# Fitting an antibody Fv to a surface of methylmalonyl-CoA epimerase

How does an antibody grip a surface where acidic side chains lie among prolines, small nonpolar groups and exposed backbone? Charged and polar groups need partners to replace the water they lose on burial, while nonpolar patches need a close fit. The target posing this problem is methylmalonyl-CoA epimerase from Gemmatimonadota.

Target sequence: MNGLPLDHVGVAVPSIQESAAIFEPVTGATCSHIEELPEQDVNVAFLGSVELIEPRSDSSPIARFLASHGPGLHHIAYRVADLRETLQHLNTREFQLIDQNPRPGAQGHLVAFIHPKSTGGTLIELVQHVR

Starting Fv: VH: QVQLVQSGAEVKKPGASVKVSCKAFGYTFTVYYMHWVRQAPGQGLEWVGWIAPYFGITNYAQKFQGRVTMTRDTSISTAYMELSRLRSDDTAVYYCARRRFPPGGLAIWGQGTMVTVSS VL: DIQMTQSPSSVSASVGDRVTIACRASESVDNYLNWYQQRPGKAPQLLIYAASNLESGVPSRFSGSGSGTDFTLTINSLQPEDFATYYCQQNLRGRYTFGGGTKLEIK

Folding the sequences together gives this model.
Amino acid sequence: MNGLPLDHVGVAVPSIQESAAIFEPVTGATCSHIEELPEQDVNVAFLGSVELIEPRSDSSPIARFLASHGPGLHHIAYRVADLRETLQHLNTREFQLIDQNPRPGAQGHLVAFIHPKSTGGTLIELVQHVR
Amino acid sequence: QVQLVQSGAEVKKPGASVKVSCKAFGYTFTVYYMHWVRQAPGQGLEWVGWIAPYFGITNYAQKFQGRVTMTRDTSISTAYMELSRLRSDDTAVYYCARRRFPPGGLAIWGQGTMVTVSS
Amino acid sequence: DIQMTQSPSSVSASVGDRVTIACRASESVDNYLNWYQQRPGKAPQLLIYAASNLESGVPSRFSGSGSGTDFTLTINSLQPEDFATYYCQQNLRGRYTFGGGTKLEIK
Repeated sequence: MNGLPLDHVGVAVPSIQESAAIFEPVTGATCSHIEELPEQDVNVAFLGSVELIEPRSDSSPIARFLASHGPGLHHIAYRVADLRETLQHLNTREFQLIDQNPRPGAQGHLVAFIHPKSTGGTLIELVQHVR
Repeated sequence: QVQLVQSGAEVKKPGASVKVSCKAFGYTFTVYYMHWVRQAPGQGLEWVGWIAPYFGITNYAQKFQGRVTMTRDTSISTAYMELSRLRSDDTAVYYCARRRFPPGGLAIWGQGTMVTVSS
Repeated sequence: DIQMTQSPSSVSASVGDRVTIACRASESVDNYLNWYQQRPGKAPQLLIYAASNLESGVPSRFSGSGSGTDFTLTINSLQPEDFATYYCQQNLRGRYTFGGGTKLEIK
């Protein structure tokens, strides 16, 4: 069984521009252009399957994460074919969802987060690539 | 008030080492990288490198690789830059600097530390 | 590392003049370019970040433009306090490079 494909791993950083120097040699990838996500109060960039996430304001959830944990692993993302259907299925199985409905994410895709209380402490994102 | 305060001027002989300190005030020290930039008399600005203070990760300009060591003491919010095997052309003012928030250029600068290397 | 070339290396101008300073990168730095002012005996001060954004407290007579490899700093209606040295600096991918500087002198 193949399971859902891994889409990316999100890493919280204080600054994408500064942190790219750490991640480029270990990933073998070049840092993409920075994309603004104002509704999530973050900016993001990709190095292959690694998503670097920086805060846009001091009130960002990423700013809070950095203050309490330092920079590091933030979430794992899996690709799904139909996000709305997947969320309905997870609700039937009584998973606690952060997002009840799909919302816009990076690269024009639809995303939703599962609450870590339902996954044993790991923040999991579900991503539907939009075509 | 966000402020960076550097150690005083140093005079060294060729072959020696120098260690400059930069004490941070008014912000969470571990959340911001500390950059070091030098300027020889009458010359332009030259980036030396940075230290990410949370874990102590460093990145140095190629020119200084092997001669510079950046460290920090998070308990006193202080960054250090040590330059070894000094030469006369290392004579410069050495600045520490921190980026603005939201991220962008280097907005906060120390007053500079003059390091003079003379035979 | 990415090389930054400033031109001219110096310029003479009078109060009230309009001055334009150019900066060219050896490869694209997108909009990751900053401008600094340095008065004699002082630390540099950030003027412009991300090519065109004015840092807080910087007078509106300063403006930045460009993207990719070619960038311009413009000072409209020069004031006496503007006679200083100006540096561009790229901050793409966590490795930083300054231009050689442009000294702005009173005519």

All structures and effects on binding described here are computed predictions, not laboratory measurements. Numbering is sequential along each chain. Each variant is built on, and compared with, the best design so far, called the template.

## Heavy-chain Tyr54Arg/Arg99Gly and light-chain Arg93Tyr/Tyr96Arg

What happens when two arginines leave the binding loops and two appear elsewhere?

Predicted binding is far weaker. In the template, heavy-chain Arg99 and light-chain Arg93 form salt bridges with target Glu18 and Glu24, respectively, and heavy-chain Tyr54 hydrogen-bonds to the backbone of target His69. Losing these may matter, but the variant has no reliable pose from which to read new contacts.

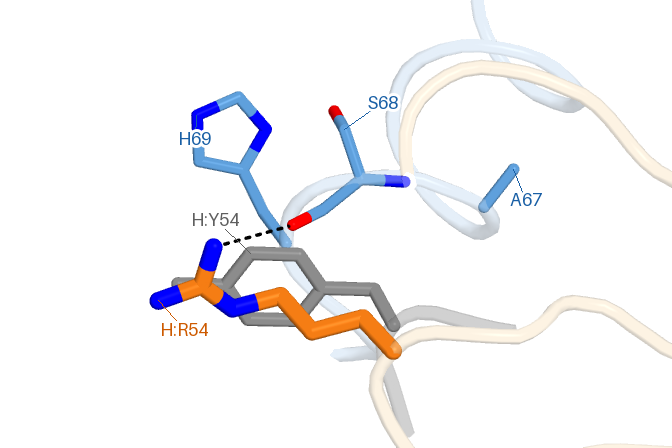
Heavy-chain Tyr54Arg is overlaid in the new pose, with the old side chain gray, the new one orange, and target Ala67, Ser68 and His69 blue. Each close-up shows one of several predicted models, with close polar atoms joined by dashes; only those that persist from model to model count as bonds in the text.

## Heavy-chain Ala52Leu

Does a larger aliphatic side chain in CDR-H2 make a difference?

The variant ranks about the same, and the template stays. Alanine makes no lasting contact, and leucine only grazes target Pro14 and Pro71. There appears to be room for the extra carbons but little reward in this setting.

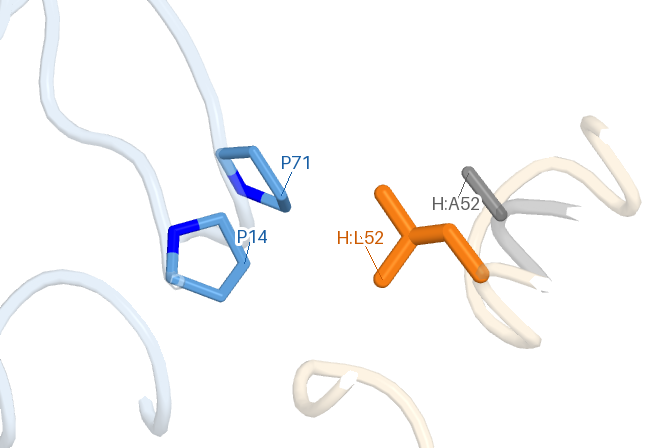
Heavy-chain Ala52Leu is shown with target Pro14 and Pro71.

## Heavy-chain Tyr33Ala/Tyr54Arg/Phe101Pro and light-chain Arg93Asn

How does the design respond to replacing three aromatic residues and an arginine?

The calculation strongly disfavors it. The replacements remove heavy-chain Tyr33, which hydrogen-bonds to target Ser19, and heavy-chain Phe101, which rests against target Arg56 and Ser57, along with the partners of target His69 and Glu24. The new pose is too uncertain to interpret, and no single replacement can be blamed.

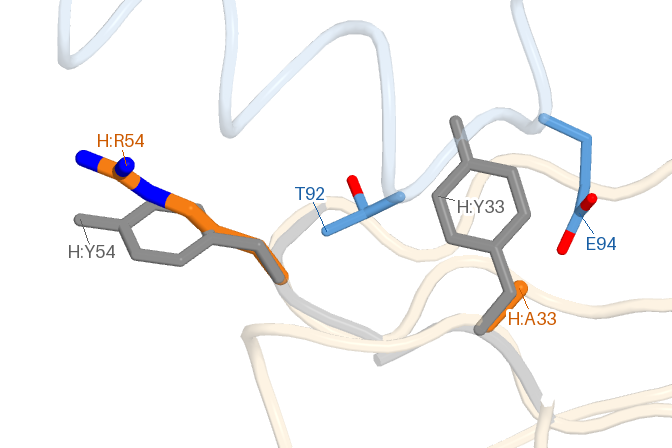
Heavy-chain Tyr54Arg/Tyr33Ala is overlaid in the new pose, with target Thr92 and Glu94.

## Heavy-chain Trp50Leu

What does leucine do in place of the CDR-H2 tryptophan?

It ranks lower. Tryptophan lies against target Ile22, whereas leucine meets target Glu18. The broad indole probably covers a nonpolar spot on this helix that the smaller side chain cannot reach.

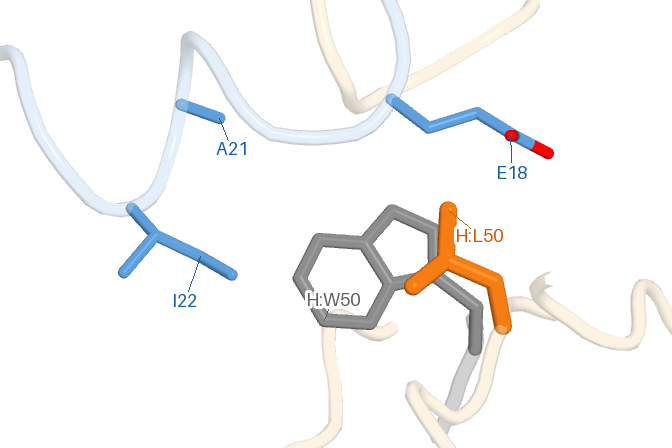
Heavy-chain Trp50Leu is shown with target Glu18, Ala21 and Ile22.

## Heavy-chain Pro103Gly and light-chain Tyr32Glu/Arg93Ala

What follows from a more flexible CDR-H3 and a more negative light chain?

This variant is far inferior by the score. In the template, heavy-chain Pro103 contacts target Ser15 and Glu54, light-chain Tyr32 covers target Gln17 and Ile34, and light-chain Arg93 pairs with target Glu24. Added negative charge plausibly suits this acidic site poorly, though no dependable pose emerges to support that reading.

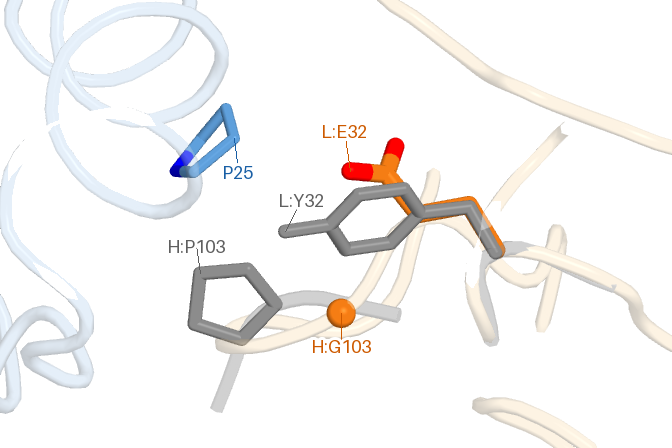
Light-chain Tyr32Glu and heavy-chain Pro103Gly are overlaid in the new pose, with target Pro25.

## Heavy-chain Pro102Gly

What if the neighboring CDR-H3 proline alone becomes glycine?

Predicted binding is stronger, and this variant becomes the template. Proline only brushes target Arg56, while glycine lightly touches target Gln17, Asn43, Glu54 and Pro55. Heavy-chain Arg99 trades its hydrogen bond to the backbone of target Pro14 for bonds to target Ser15 and Gln17, and heavy-chain His35 settles against target Glu18. Since glycine itself contacts so little, the gain may come from freeing the loop from proline's rigid ring.

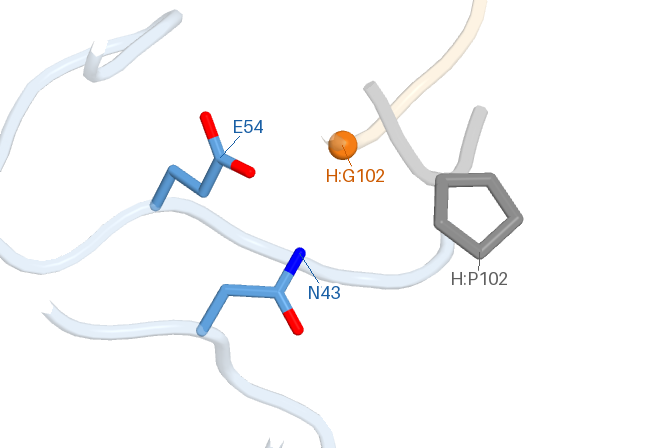
Heavy-chain Pro102Gly is overlaid in the new pose, with target Asn43 and Glu54.

## Heavy-chain Tyr33Lys/Phe55Val/Asn59Trp/Phe101Asn

How do replacements across all three heavy-chain loops play out?

Together they rank far lower. The pose shifts, and although heavy-chain Lys33 gains a salt bridge to target Glu18, heavy-chain Val55 loses target Pro71 and heavy-chain Trp59 finds no stable partner. Where heavy-chain Phe101 spans target Pro55 through Asp58, asparagine reaches only Pro55. A new charge pair apparently cannot offset the lost packing.

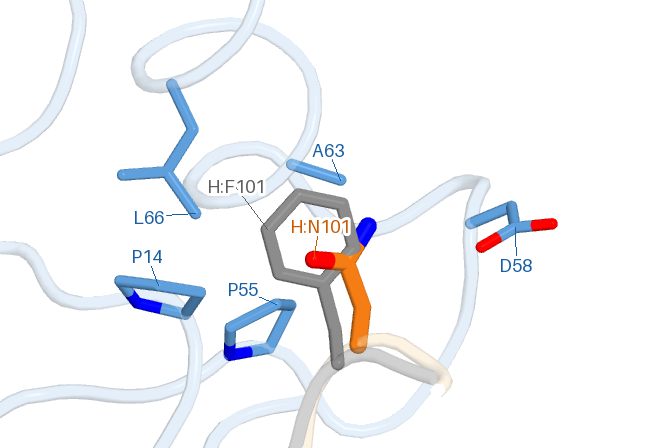
Heavy-chain Phe101Asn is overlaid in the new pose, with target Pro14, Pro55, Asp58, Ala63 and Leu66.

## Heavy-chain Tyr54Thr

How does threonine compare with tyrosine in CDR-H2?

Threonine is disfavored by the calculation. The tyrosine ring lies along target His69, Gly70 and Pro71, and threonine keeps only Pro71. Heavy-chain Ile57 gains contact with target Ile22, but a long, flat side chain seems better suited to covering the target's glycine-containing loop.

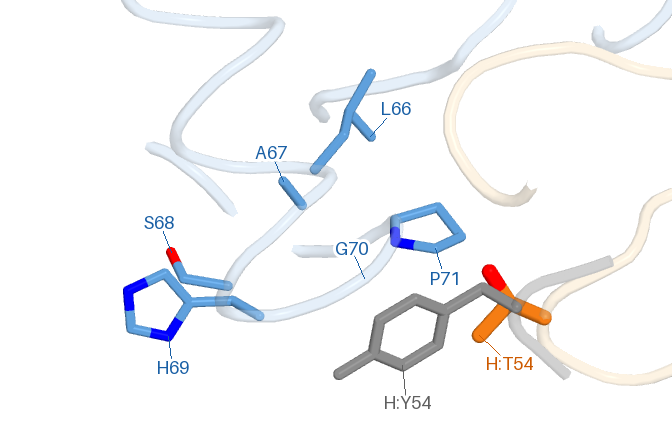
Heavy-chain Tyr54Thr is shown with target Leu66 through Pro71.

## Heavy-chain Tyr33Leu/Arg99Gly and light-chain Arg93His/Gly94Ala

What comes of changing two arginines along with a tyrosine and a glycine?

Much weaker binding is predicted. The salt bridges to target Glu18 and Glu24 vanish. Heavy-chain Leu33 still touches target Glu18 but cannot hydrogen-bond to target Ser19, and light-chain Ala94 lacks glycine's backbone bond to target Gln17. The likely cause is the combined loss of polar partners along this helix.

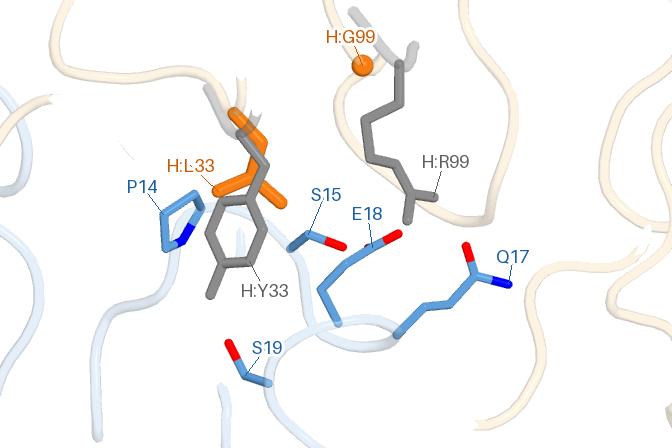
Heavy-chain Tyr33Leu/Arg99Gly is shown with target Pro14, Ser15, Gln17, Glu18 and Ser19.

## Heavy-chain Val31Ala

Does trimming this CDR-H1 side chain matter?

Predicted binding is essentially unchanged, so valine stays. It rests on target Leu66 and Ala67, while alanine merely skims target Pro14 and Leu66. New contacts from heavy-chain Thr28 to target Ala67 and heavy-chain Ile57 to target Ile22 may compensate.

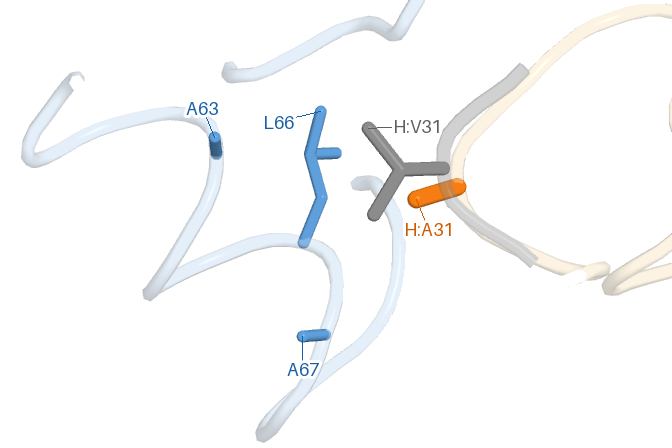
Heavy-chain Val31Ala is shown with target Ala63, Leu66 and Ala67.

## Heavy-chain Tyr33Phe/Pro103Arg and light-chain Asp30Tyr

What happens when CDR-H1 drops a hydroxyl, CDR-H3 takes an arginine and CDR-L1 takes a tyrosine?

The variant is superior by the score and becomes the template. Heavy-chain Arg103 keeps proline's contact with target Ile34 and adds a salt bridge to target Glu36. Light-chain Tyr30 reaches target His33, where aspartate has no steady partner. Heavy-chain Phe33 gives up the hydrogen bond to target Ser19 but lies against target Pro14, Ser15 and Glu18. More positive charge and added ring packing plausibly suit this acidic surface, though their contributions cannot be separated.

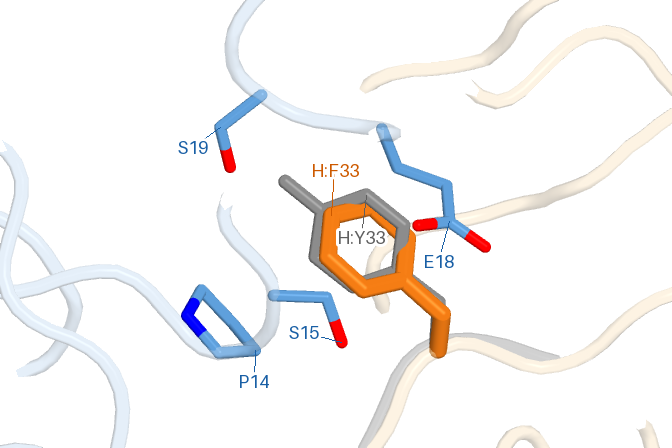
Heavy-chain Tyr33Phe is shown with target Pro14, Ser15, Glu18 and Ser19.

## Heavy-chain Val31Ile/Phe101Ile/Gly102Ala/Arg103Pro

How does an aliphatic CDR-H3 tip fare alongside isoleucine in CDR-H1?

It ranks lower than the template. Heavy-chain Ile31 adds target Ala63 to its contacts, and heavy-chain Ala102 meets target Glu54. However, heavy-chain Ile101 loses target Asp58, and heavy-chain Pro103 holds neither target Ile34 nor Glu36. The missing salt bridge may outweigh the packing gains.

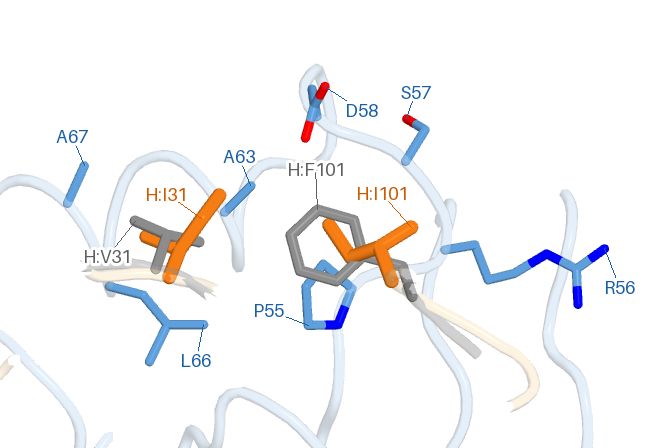
Heavy-chain Phe101Ile/Val31Ile is shown with target Pro55 through Asp58, Ala63, Leu66 and Ala67.

## Heavy-chain Gly104Tyr

What does a ring do in place of this CDR-H3 glycine?

Predicted binding is weaker. Tyrosine gains contact with target Ile34 but loses glycine's backbone hydrogen bond to target Gln17. Heavy-chain Arg99 also loses its bond to target Gln17 and its packing against target Glu18. Although hydrogen bonds form elsewhere, the added bulk seems to disturb how the loop sits.

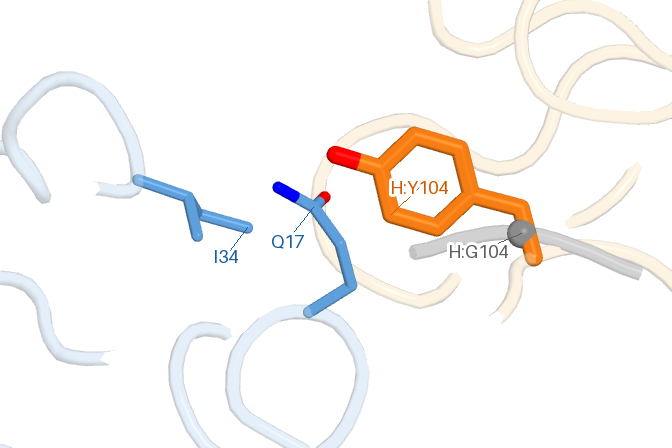
Heavy-chain Gly104Tyr is shown with target Gln17 and Ile34.

## Heavy-chain Val31Met/His35Ile/Ala52Leu/Phe101Leu

What is the effect of methionine and three branched aliphatic residues across the heavy-chain loops?

The calculation favors this set, which becomes the template. Heavy-chain Met31 extends valine's coverage to target Ala63, and heavy-chain Leu52 now rests on target Pro71. Heavy-chain Leu101 sits against target Pro14 and Pro55 instead of running from Pro55 to Asp58. Heavy-chain Ile35 gives up histidine's hydrogen bond to target Glu18, while heavy-chain Trp50 and Ile57 close onto target Ile22.

A better nonpolar fit is a reasonable explanation, but the credit belongs to the group. Heavy-chain Ala52Leu alone is neutral in the starting design, so any benefit from it may depend on its neighbors.

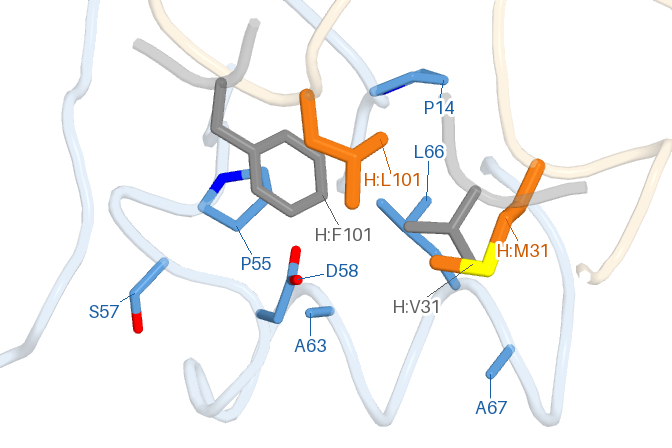
Heavy-chain Phe101Leu/Val31Met is shown with target Pro14, Pro55, Ser57, Asp58, Ala63, Leu66 and Ala67.

## Heavy-chain Met31Lys/Gly102Pro/Arg103Pro

What if both CDR-H3 prolines return, with lysine in CDR-H1?

The result is far inferior by the score. Heavy-chain Lys31 gains a salt bridge to target Asp58. Yet heavy-chain Pro102 loses glycine's backbone bond to target Pro14, and heavy-chain Pro103 loses the salt bridge to target Glu36 and the backbone bond to target Glu54. Proline restricts the backbone and has no amide hydrogen to donate, which may explain much of the decline.

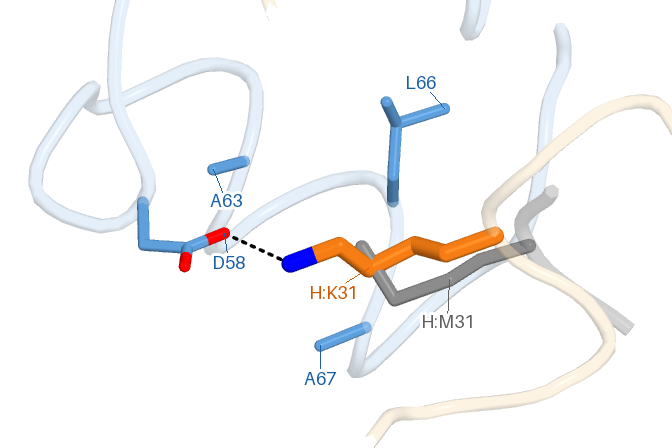
Heavy-chain Met31Lys is shown with target Asp58, Ala63, Leu66 and Ala67.

## Heavy-chain Met31Lys/Tyr54Arg and light-chain Tyr30Asp/Tyr96Arg

How do charged side chains compare with a methionine and three tyrosines?

They rank far lower. Heavy-chain Lys31 and Arg54 keep most of the earlier contacts, and light-chain Arg96 replaces tyrosine's hydrogen bond and packing at target Glu18 with a salt bridge. Light-chain Asp30 loses target His33, and light-chain Asn91 loses its bond to target Glu18. These contacts do not fully explain so large a drop; the cost of stripping water from the new charges may contribute.

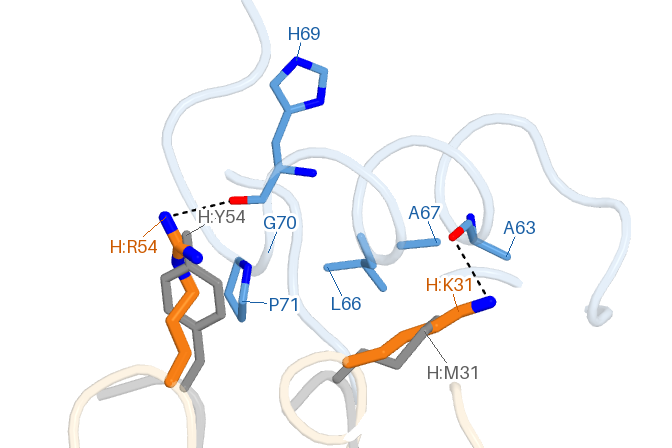
Heavy-chain Met31Lys/Tyr54Arg is shown with target Ala63, Leu66, Ala67 and His69 through Pro71.

## The replacements carried forward

The best design overall carries heavy-chain Val31Met/Tyr33Phe/His35Ile/Ala52Leu/Phe101Leu/Pro102Gly/Pro103Arg and light-chain Asp30Tyr. It ranks far higher than the starting Fv, and its interface is predicted with confidence.

Final Fv: VH: QVQLVQSGAEVKKPGASVKVSCKAFGYTFTMYFMIWVRQAPGQGLEWVGWILPYFGITNYAQKFQGRVTMTRDTSISTAYMELSRLRSDDTAVYYCARRRLGRGGLAIWGQGTMVTVSS VL: DIQMTQSPSSVSASVGDRVTIACRASESVYNYLNWYQQRPGKAPQLLIYAASNLESGVPSRFSGSGSGTDFTLTINSLQPEDFATYYCQQNLRGRYTFGGGTKLEIK

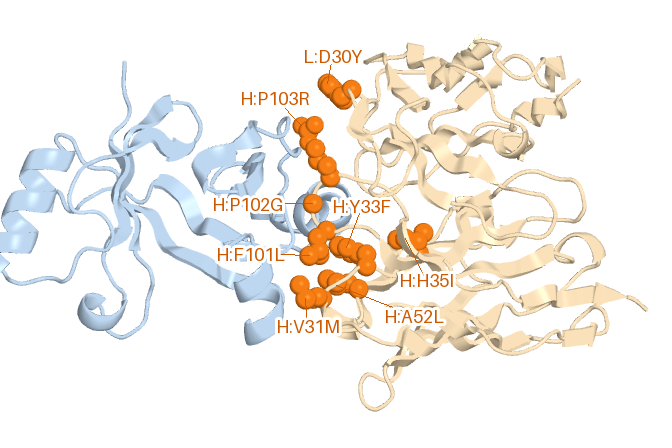
The final complex is shown with the target pale blue, the binder pale orange and the side chains that differ from the start as orange spheres.

## What does this target want from a binder?

The predictions favor well-placed arginines: heavy-chain Arg99 for target Glu18, light-chain Arg93 for target Glu24 and heavy-chain Arg103 for target Glu36. Around them, light-chain Asn91 and Tyr96 hydrogen-bond to target Glu18, while light-chain Tyr32 and the backbone of light-chain Gly94 hold target Gln17.

For the nonpolar patches, they favor uncharged side chains of ample size. Heavy-chain Trp50 and Ile57 cover target Ile22, and heavy-chain Leu52, Tyr54 and Phe55 gather around target Pro71. Heavy-chain Phe33 and Leu101 meet target Pro14, heavy-chain Met31 lies on the helix bearing target Leu66, and light-chain Tyr30 offers a ring to target His33.

Single replacements give the clearest support, which goes to heavy-chain Trp50, Tyr54, Gly102 and Gly104; the other preferences rest on grouped replacements or modelled contacts. The predictions disfavor shrinking those two aromatic residues, putting proline at heavy-chain position 102 or bulk at 104, and combinations that remove the paired arginines or scatter new charges over the packing surface, even when a new salt bridge forms.